# Replacements in a minibinder against a SUKH-4 family immunity protein

The target is a SUKH-4 family immunity protein from Micrococcaceae: MNDDQIAEGLAPLVPIGLEDIPLDGNWLEPPFNNDESGRAVIFNDGDFQFVAVNRSTGAVYCVCEDDESLMASSLAQLVDIATVWGAIDRDSVGPEDDDADFAKVAIDFEQRLKKIDPAAARPNEFWSLYAEELSNSS

The starting minibinder is: MSEEEREAEKVIEKYGEKLEKKLGEREFRELQRKVVEKYARRGKTAEEALKIVIANLIGAIKRGSKLAQLYFGINAFVLLKEVEENA

The predicted pose of the binder on its target:
Amino acid sequence: MNDDQIAEGLAPLVPIGLEDIPLDGNWLEPPFNNDESGRAVIFNDGDFQFVAVNRSTGAVYCVCEDDESLMASSLAQLVDIATVWGAIDRDSVGPEDDDADFAKVAIDFEQRLKKIDPAAARPNEFWSLYAEELSNSS
Amino acid sequence: MSEEEREAEKVIEKYGEKLEKKLGEREFRELQRKVVEKYARRGKTAEEALKIVIANLIGAIKRGSKLAQLYFGINAFVLLKEVEENA
């Protein structure tokens, strides 16, 4: 995938949808720099983490030190997952969820995540972190 | 104190020091407010949120997830600052 194909794949999230992805940092614009593996860097948070797109497969990874987690197997799947996560937006969970419904919301998100991208739904991949946090907020 | 709890303290300190070098005072206070408000909307005080986040951090250490350690370590550091400031 070239930079134009990557930018086109992300276009449904620009600008509002990218803010629903739970990363604090800078979402980048083309031309994209490459990481050591030749993947396109589309997000940077200084020394903490970055997000890279595999140009051969379209898979999207969040990278921290010597570790990485799968965000999505493709840009299209990333769009769908981010849309689902944005719809349950952590600041739109209303007072009725005071009754410890966060575990149910987390289960629902994980079920929807698994339907969209089974690989990204595996334990210890990117979104499992935020589902875990949400579940434990009960 | 368990080995995981001692490791959690090290992770919090590591990312806390990096965060303080990366952010100015204003940016740090904005992050602090954002984290506190996130848990407040879920009905949690900063002290309750801190306990939750430390438990999550210990889990992240046990499974070897650096990305989860980064996320929960930063949240724990910020919540610790909030708790200490309001003690």
């Amino acid at each position: 995938m070239n930079d134009d194909q990557i930018a086109e794949g992300l276009a449904p999230l620009v600008p509002i949808g990218l803010e629903d992805i739970p990363l604090d940092g800078n979402w980048l614009e083309p031309p994209f720099n490459n990481d050591e593996s030749g993947r396109a860097v589309i997000f940077n948070d200084g020394d903490f983490q970055f997000v890279a797109v595999n140009r051969s497969t379209g898979a999207v990874y969040c990278v921290c030190e010597d570790d990485e987690s799968l965000m999505a197997s493709s840009l299209a799947q990333l769009v769908d997952i981010a849309t689902v996560w944005g719809a349950i937006d952590r600041d739109s969970v209303g007072p009725e969820d005071d009754d410890a419904d966060f575990a149910k919301v987390a289960i629902d998100f994980e079920q929807r995540l698994k339907k969209i991208d089974p690989a990204a739904a595996r334990p210890n991949e990117f979104w499992s972190l935020y589902a875990e946090e949400l579940s434990n907020s009960s | 104190m368990s080995e995981e709890e001692r490791e959690a303290e090290k992770v919090i300190e590591k990312y806390g020091e990096k965060l303080e070098k990366k952010l100015g005072e204003r940016e740090f206070r904005e992050l602090q407010r954002k984290v506190v408000e996130k848990y407040a909307r879920r009905g949690k005080t900063a002290e309750e949120a801190l306990k939750i986040v430390i438990a999550n951090l210990i889990g992240a250490i046990k499974r070897g997830s650096k990305l989860a350690q980064l996320y929960f370590g930063i949240n724990a550091f910020v919540l610790l600052k909030e708790v200490e400031e309001n003690a």

All structures and effects on binding described here come from computation, not from experiment.

## R63H

Does R63H make a better binder, a worse one, or an equivalent one? A far worse one, by prediction. In binder helix 3, R63 hydrogen-bonds to target N124 and forms a salt bridge with target E132. Histidine, shorter and mostly uncharged, probably cannot do the same, and the variant has no reliable placement on the target.

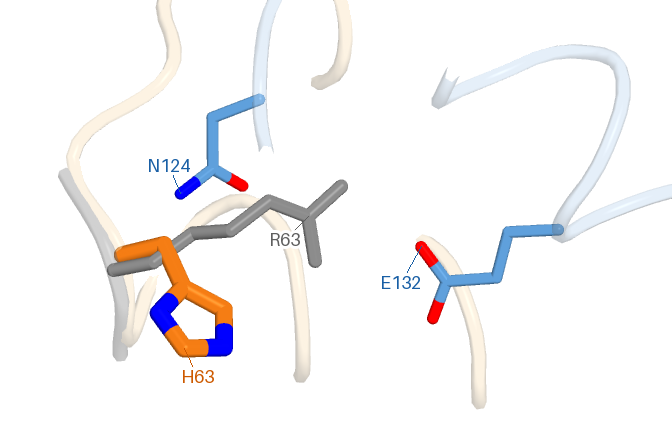
R63H beside target N124 and E132, with the old side chain gray, the new one orange and target residues blue. The close-ups each come from a single predicted structure, whose polar contacts are dashed; a bond that most other predictions lack is treated as absent in the text.

## E17R+K21R

Is the E17R+K21R variant a weaker or stronger partner for the target? Much weaker, the prediction suggests. Neither helix 1 residue has a steady target contact beforehand, so the contacts do not explain why the binding arrangement becomes uncertain. The starting design remains the best so far.

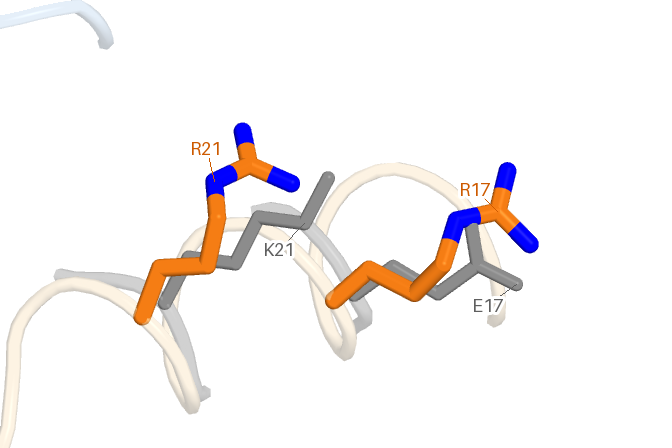
E17R+K21R, with no target residue close enough to show.

## K62E+S65N

Is binding gained or reduced with K62E+S65N? Gained, as modelled. Binder position 62, in helix 3, makes no steady contact with either side chain. In the following loop, S65 only grazes target D67, while N65 also brushes target N124 and S128. Elsewhere, binder L67 and A68 now rest against target L129 and binder R42 pairs with target D89, though binder Y15 leaves target F48. Better seating of helix 4 may account for the gain, but neither replacement can be credited alone. Both are carried forward.

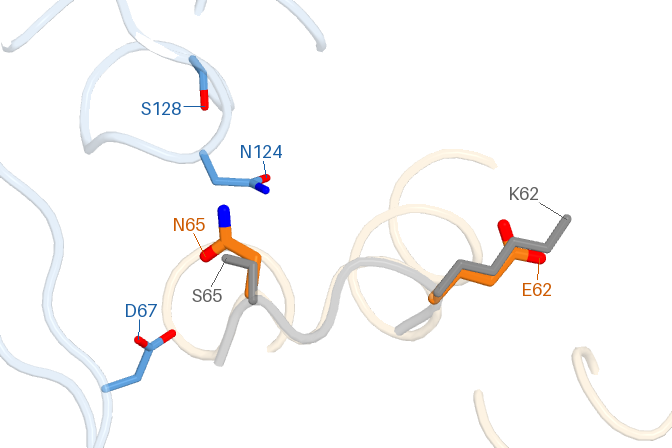
K62E+S65N with target D67, N124 and S128.

## F72Y

If you tried F72Y, what would you anticipate for binding? Essentially no change is predicted. In binder helix 4, F72 lies against target L129 and E133. Tyrosine keeps that packing and adds hydrogen bonds to target E132 and the L129 backbone. Losses elsewhere, including the salt bridge from binder R42 to target D89, may offset these. F72 stays.

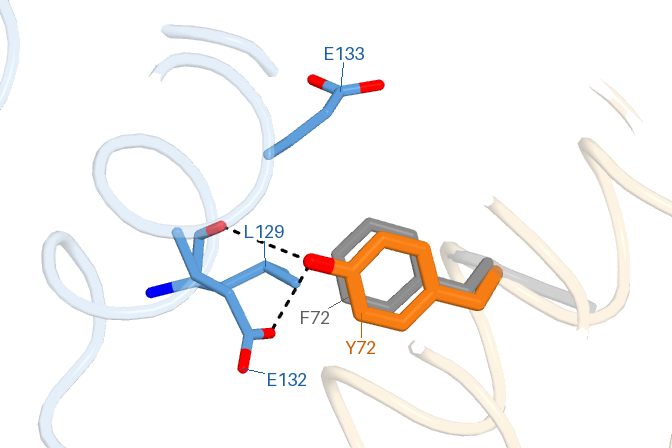
F72Y with target L129, E132 and E133.

## N65S+L70Q

How does N65S+L70Q compare with the best design so far: better, worse, or equivalent? It is computed to bind far worse. N65S restores the binder's original loop residue, while L70Q puts a polar amide where helix 4 packs against target F48, Q49 and C64. No dependable complex emerges, and this variant alone cannot separate the two effects. Neither replacement is kept.

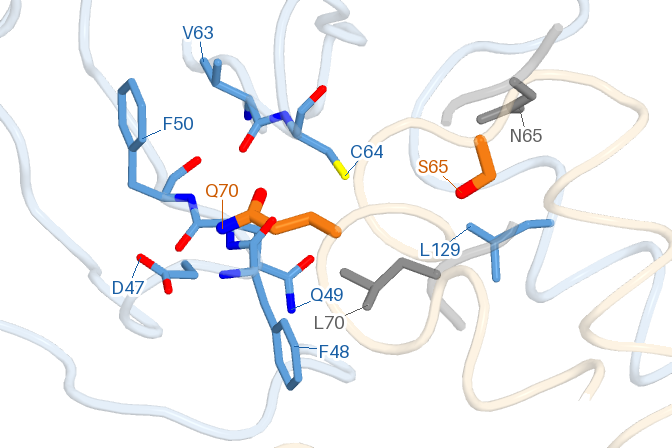
N65S+L70Q laid onto the earlier design's pose, near target F48, Q49, C64 and L129.

## L70Q

Is the variant with only L70Q a weaker or stronger partner? Much weaker, it appears from the prediction. Again the binder cannot be placed with confidence, so L70Q is enough to do the damage without N65S. In this particular sequence, leucine's nonpolar contact with target F48, Q49 and C64 seems hard to spare. L70 stays.

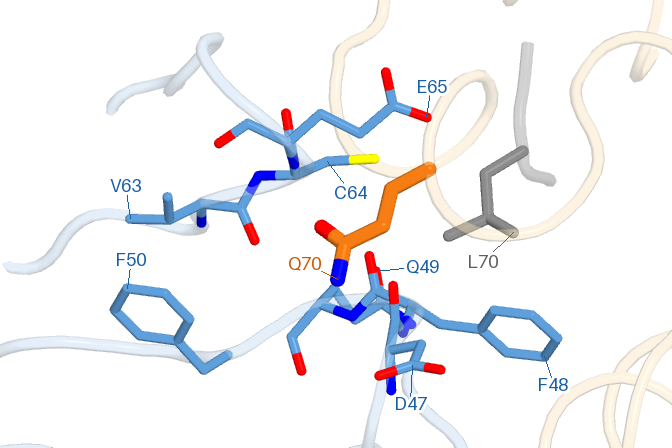
L70Q laid onto the earlier design's pose, near target F48, Q49 and C64.

## K14G+K34S

Is binding gained or reduced with K14G+K34S? Greatly reduced, by prediction. Binder K14, in helix 1, forms a salt bridge with target E65, and binder K34, in helix 2, forms one with target D24. Neither new residue holds a steady contact. Losing positive charge opposite this acidic surface is a plausible cause, and glycine may also loosen its helix, but each replacement's share is unknown. Both lysines stay.

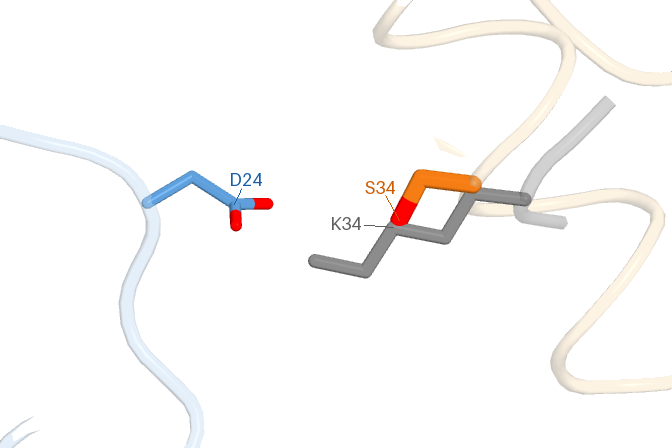
K34S with target D24.

## K38P+A68F

What would you anticipate from K38P+A68F? A steep decline in predicted binding. Proline removes the salt bridge from binder K38 to target E133 and may distort helix 2. In helix 4, the small A68 sits against target L129, whereas phenylalanine also reaches target N124 and S128, possibly crowding the fit. Either replacement could be responsible, and both are dropped.

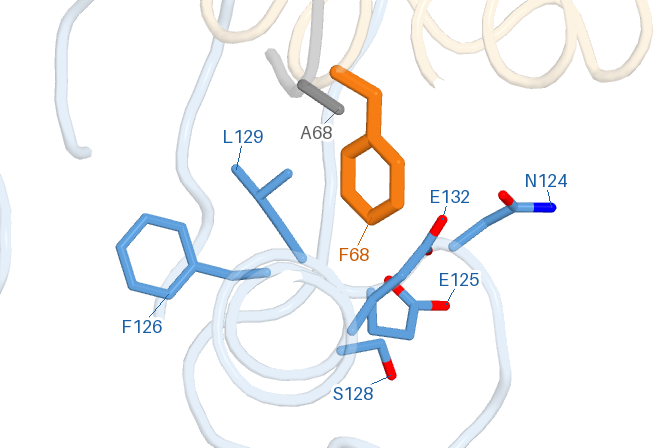
A68F with target residues including N124, S128 and L129.

## E9L

Does E9L give a better, worse, or equivalent binder? About equivalent, as computed. Neither glutamate nor leucine at this helix 1 position steadily touches the target, so the added hydrophobic surface presumably has nothing to bind. E9 stays.

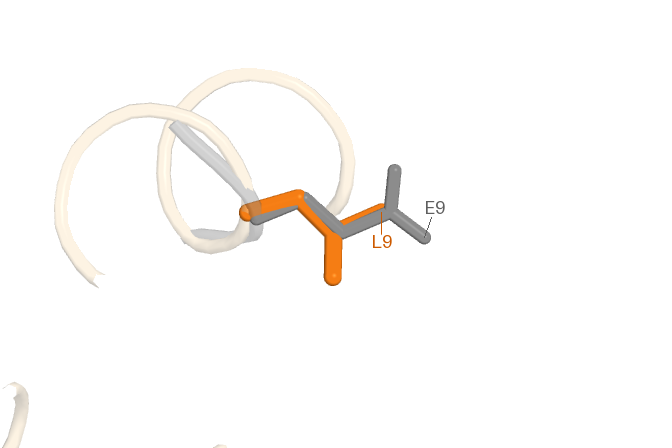
E9L, with no target residue close enough to show.

## R42I

Is the R42I variant a weaker or stronger partner? Much weaker, according to the model. In binder helix 2, R42 lies against target F102 and S137, hydrogen-bonds to S137 and forms a salt bridge with target D89. Isoleucine keeps only the packing, and binder K34 and K44 also lose their links to target D24 and S138. Nonpolar contact alone seems insufficient here, and R42 stays.

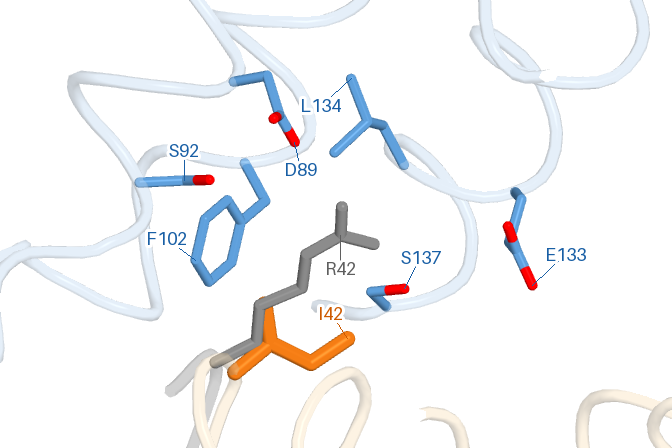
R42I with target residues including D89, F102 and S137.

## L19D

Is binding gained or reduced with L19D? Neither; predicted binding is about unchanged. Binder L19, in helix 1, touches target F48, and so does aspartate. That a charge is tolerated beside this ring suggests the position lies at the exposed rim of the interface. The replacement is not adopted.

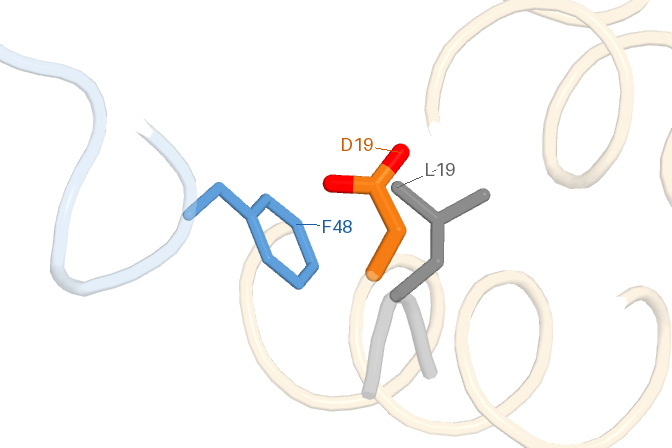
L19D with target F48.

## R63Q

If you tried R63Q, what outcome would you anticipate? A large decline is predicted. Glutamine only skims target N124, losing arginine's hydrogen bond there and its salt bridge with target E132. Binder L67 and A68 also come away from target L129. Being polar is apparently not enough without arginine's reach and charge, and R63 stays.

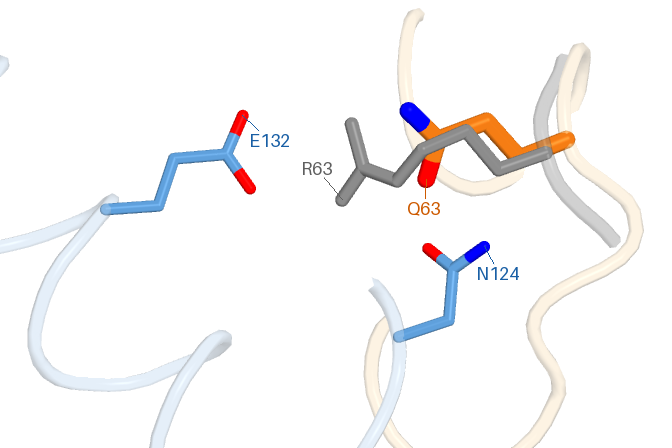
R63Q with target N124 and E132.

## Y39L+L70F

How would you rate Y39L+L70F: better, worse, or equivalent? Far worse in predicted binding. Binder Y39, in helix 2, rests on target E133 and hydrogen-bonds to it, a bond that leucine's side chain cannot make. L70F puts a bulkier ring where the binder meets target F48, Q49 and C64. With no trustworthy complex to inspect, the cause remains open. Neither replacement is kept.

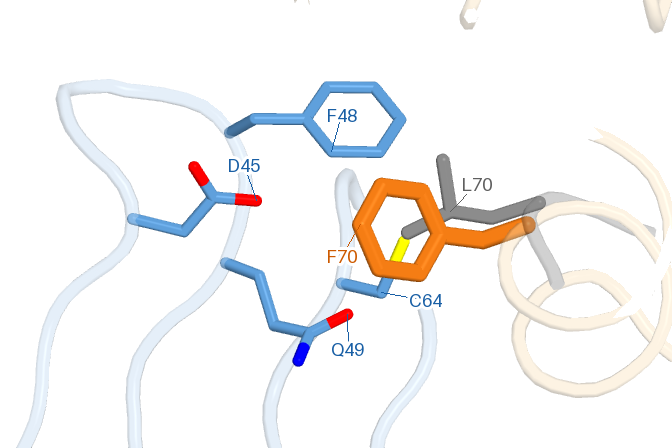
L70F with target D45, F48, Q49 and C64.

## F72L

Is the F72L variant a weaker or stronger partner? Much weaker, the computation indicates. Binder F72 covers target L129 and E133, but with leucine no convincing bound arrangement is found. Since tyrosine is tolerated, the position probably needs a broad aromatic ring more than hydrophobicity as such. F72 stays.

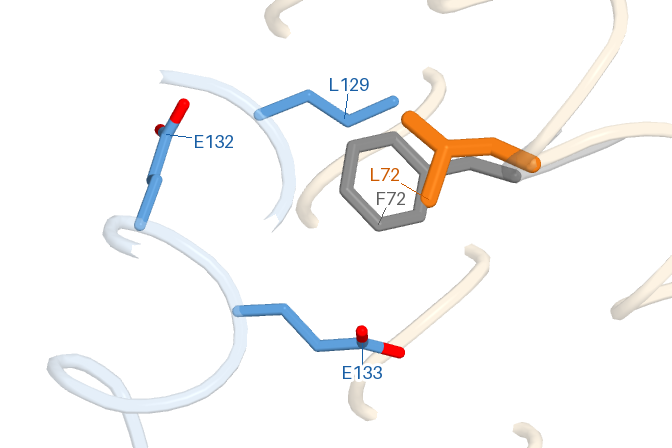
F72L with target L129, E132 and E133.

## Y71V

Is binding gained or reduced with Y71V? Reduced, as modelled. In binder helix 4, Y71 nestles against target L129, Y130 and E133 and hydrogen-bonds to E133. Valine keeps L129 and Y130 but no longer reaches the glutamate. Binder N75 picks up a hydrogen bond to target E133, apparently without making up the loss. Y71 stays.

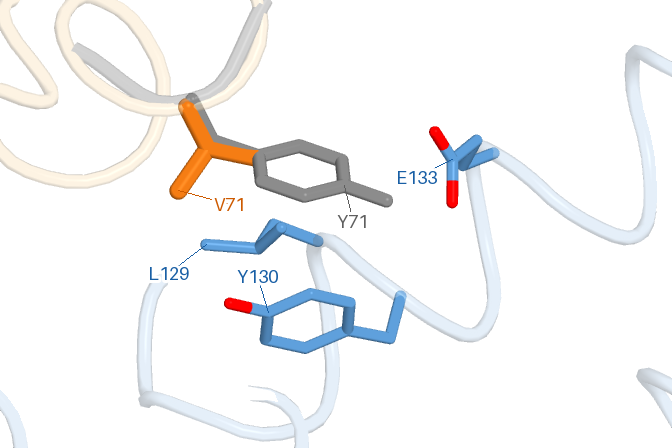
Y71V with target L129, Y130 and E133.

## Y15W

What would you anticipate from Y15W? An improvement in predicted binding. In the best design so far, Y15 of helix 1 hydrogen-bonds to target E65. Tryptophan trades that bond for packing across target F48, C64 and E65, and its larger ring probably covers this patch better. Binder K66 also gains a salt bridge with target E65, and binder L67 meets target Q49. Y15W is carried forward alongside K62E+S65N.

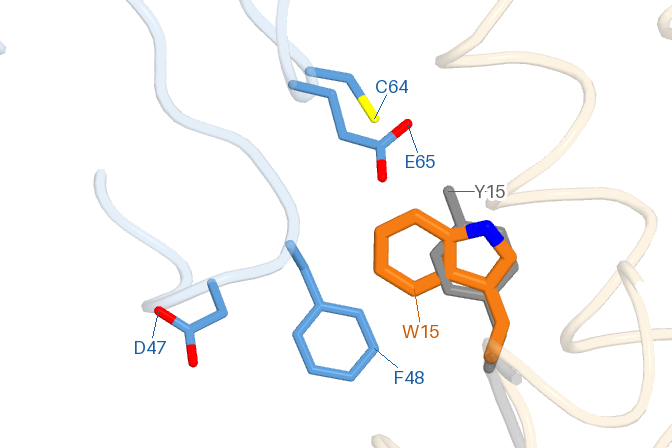
Y15W with target D47, F48, C64 and E65.

## L70Q with W15 in place

Does L70Q make this design a better, worse, or equivalent binder?

Hold that question until I52M+R63H has been considered.

## I52M+R63H

Does I52M+R63H give a better, worse, or equivalent binder? A worse one, by prediction. In binder helix 3, methionine touches target N136 just as I52 does, while H63 gives up arginine's contacts with target N124 and E132. The earlier R63H and R63Q variants make histidine the likelier cause, though I52M is not tested alone. Neither is kept.

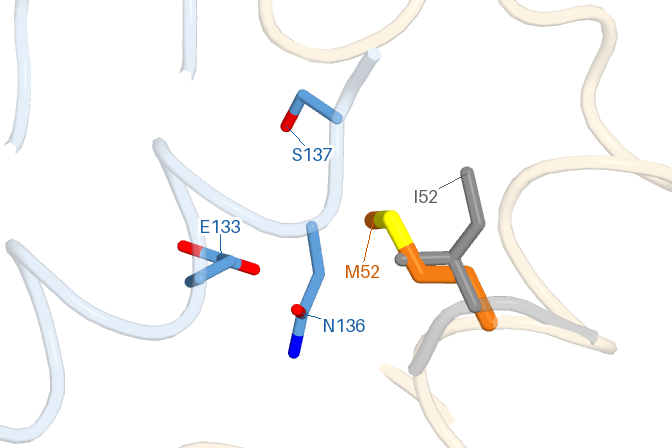
I52M with target E133, N136 and S137.

## L70Q

Is the L70Q variant of the best design so far a weaker or stronger partner? Stronger, it appears from the prediction. Like leucine, binder Q70 lies against target F48 and C64, but it also hydrogen-bonds to target Q49 and the F48 backbone. Binder W15 loses contact with target C64, and binder L19 with target F48.

This variant differs from the earlier, much poorer L70Q variant only by Y15W. Tryptophan may hold the patch steady enough for glutamine's amide to find its partners. L70Q is kept.

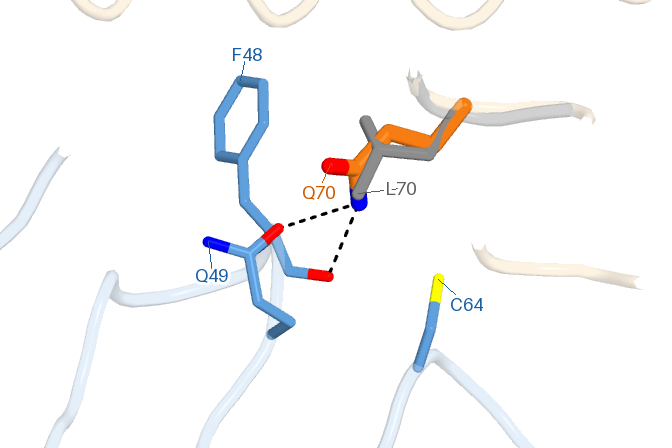
L70Q with target F48, Q49 and C64.

## The final design and what this target wants

The best design overall carries Y15W+K62E+S65N+L70Q and is predicted to bind far better than the start, with a confidently modelled interface: MSEEEREAEKVIEKWGEKLEKKLGEREFRELQRKVVEKYARRGKTAEEALKIVIANLIGAIERGNKLAQQYFGINAFVLLKEVEENA

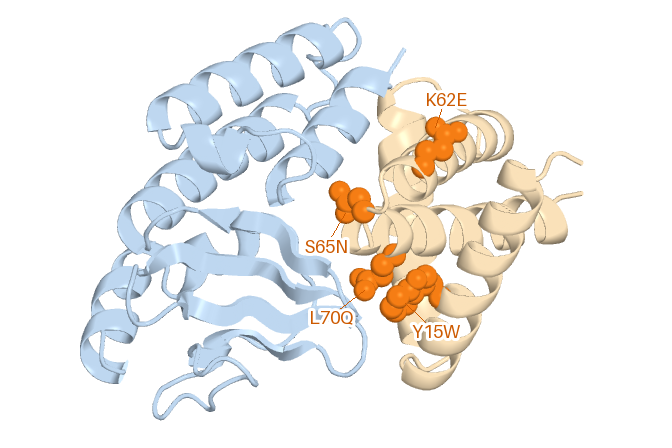
The final complex, with the target pale blue, the binder pale orange and the side chains that differ from the start as orange spheres.

The predictions favor a binder whose helix 4 supplies the central packing: L67 and A68 against target L129, a tyrosine at 71 that reaches target E133, and an aromatic ring at 72. Around target F48, they favor tryptophan at binder position 15 and, with it present, a hydrogen-bonding glutamine at 70. K62E+S65N is favored as a pair.

They also favor long, positive side chains facing the target's acidic residues. The clearest cases are binder R63, opposite target N124 and E132, and binder R42, which also lies against target F102 and S137. Binder K14 and K38 keep salt bridges in the final design, though each is replaced only as part of a pair.

The predictions argue against shortening either arginine, removing the ring at 71 or 72, or placing glutamine at 70 while 15 is still tyrosine. Glycine and proline in the helices are suspect, although neither is tested alone. Added hydrogen bonds do not assure a predicted gain, as F72Y shows, and residues away from the interface are not always free to change, as E17R+K21R shows.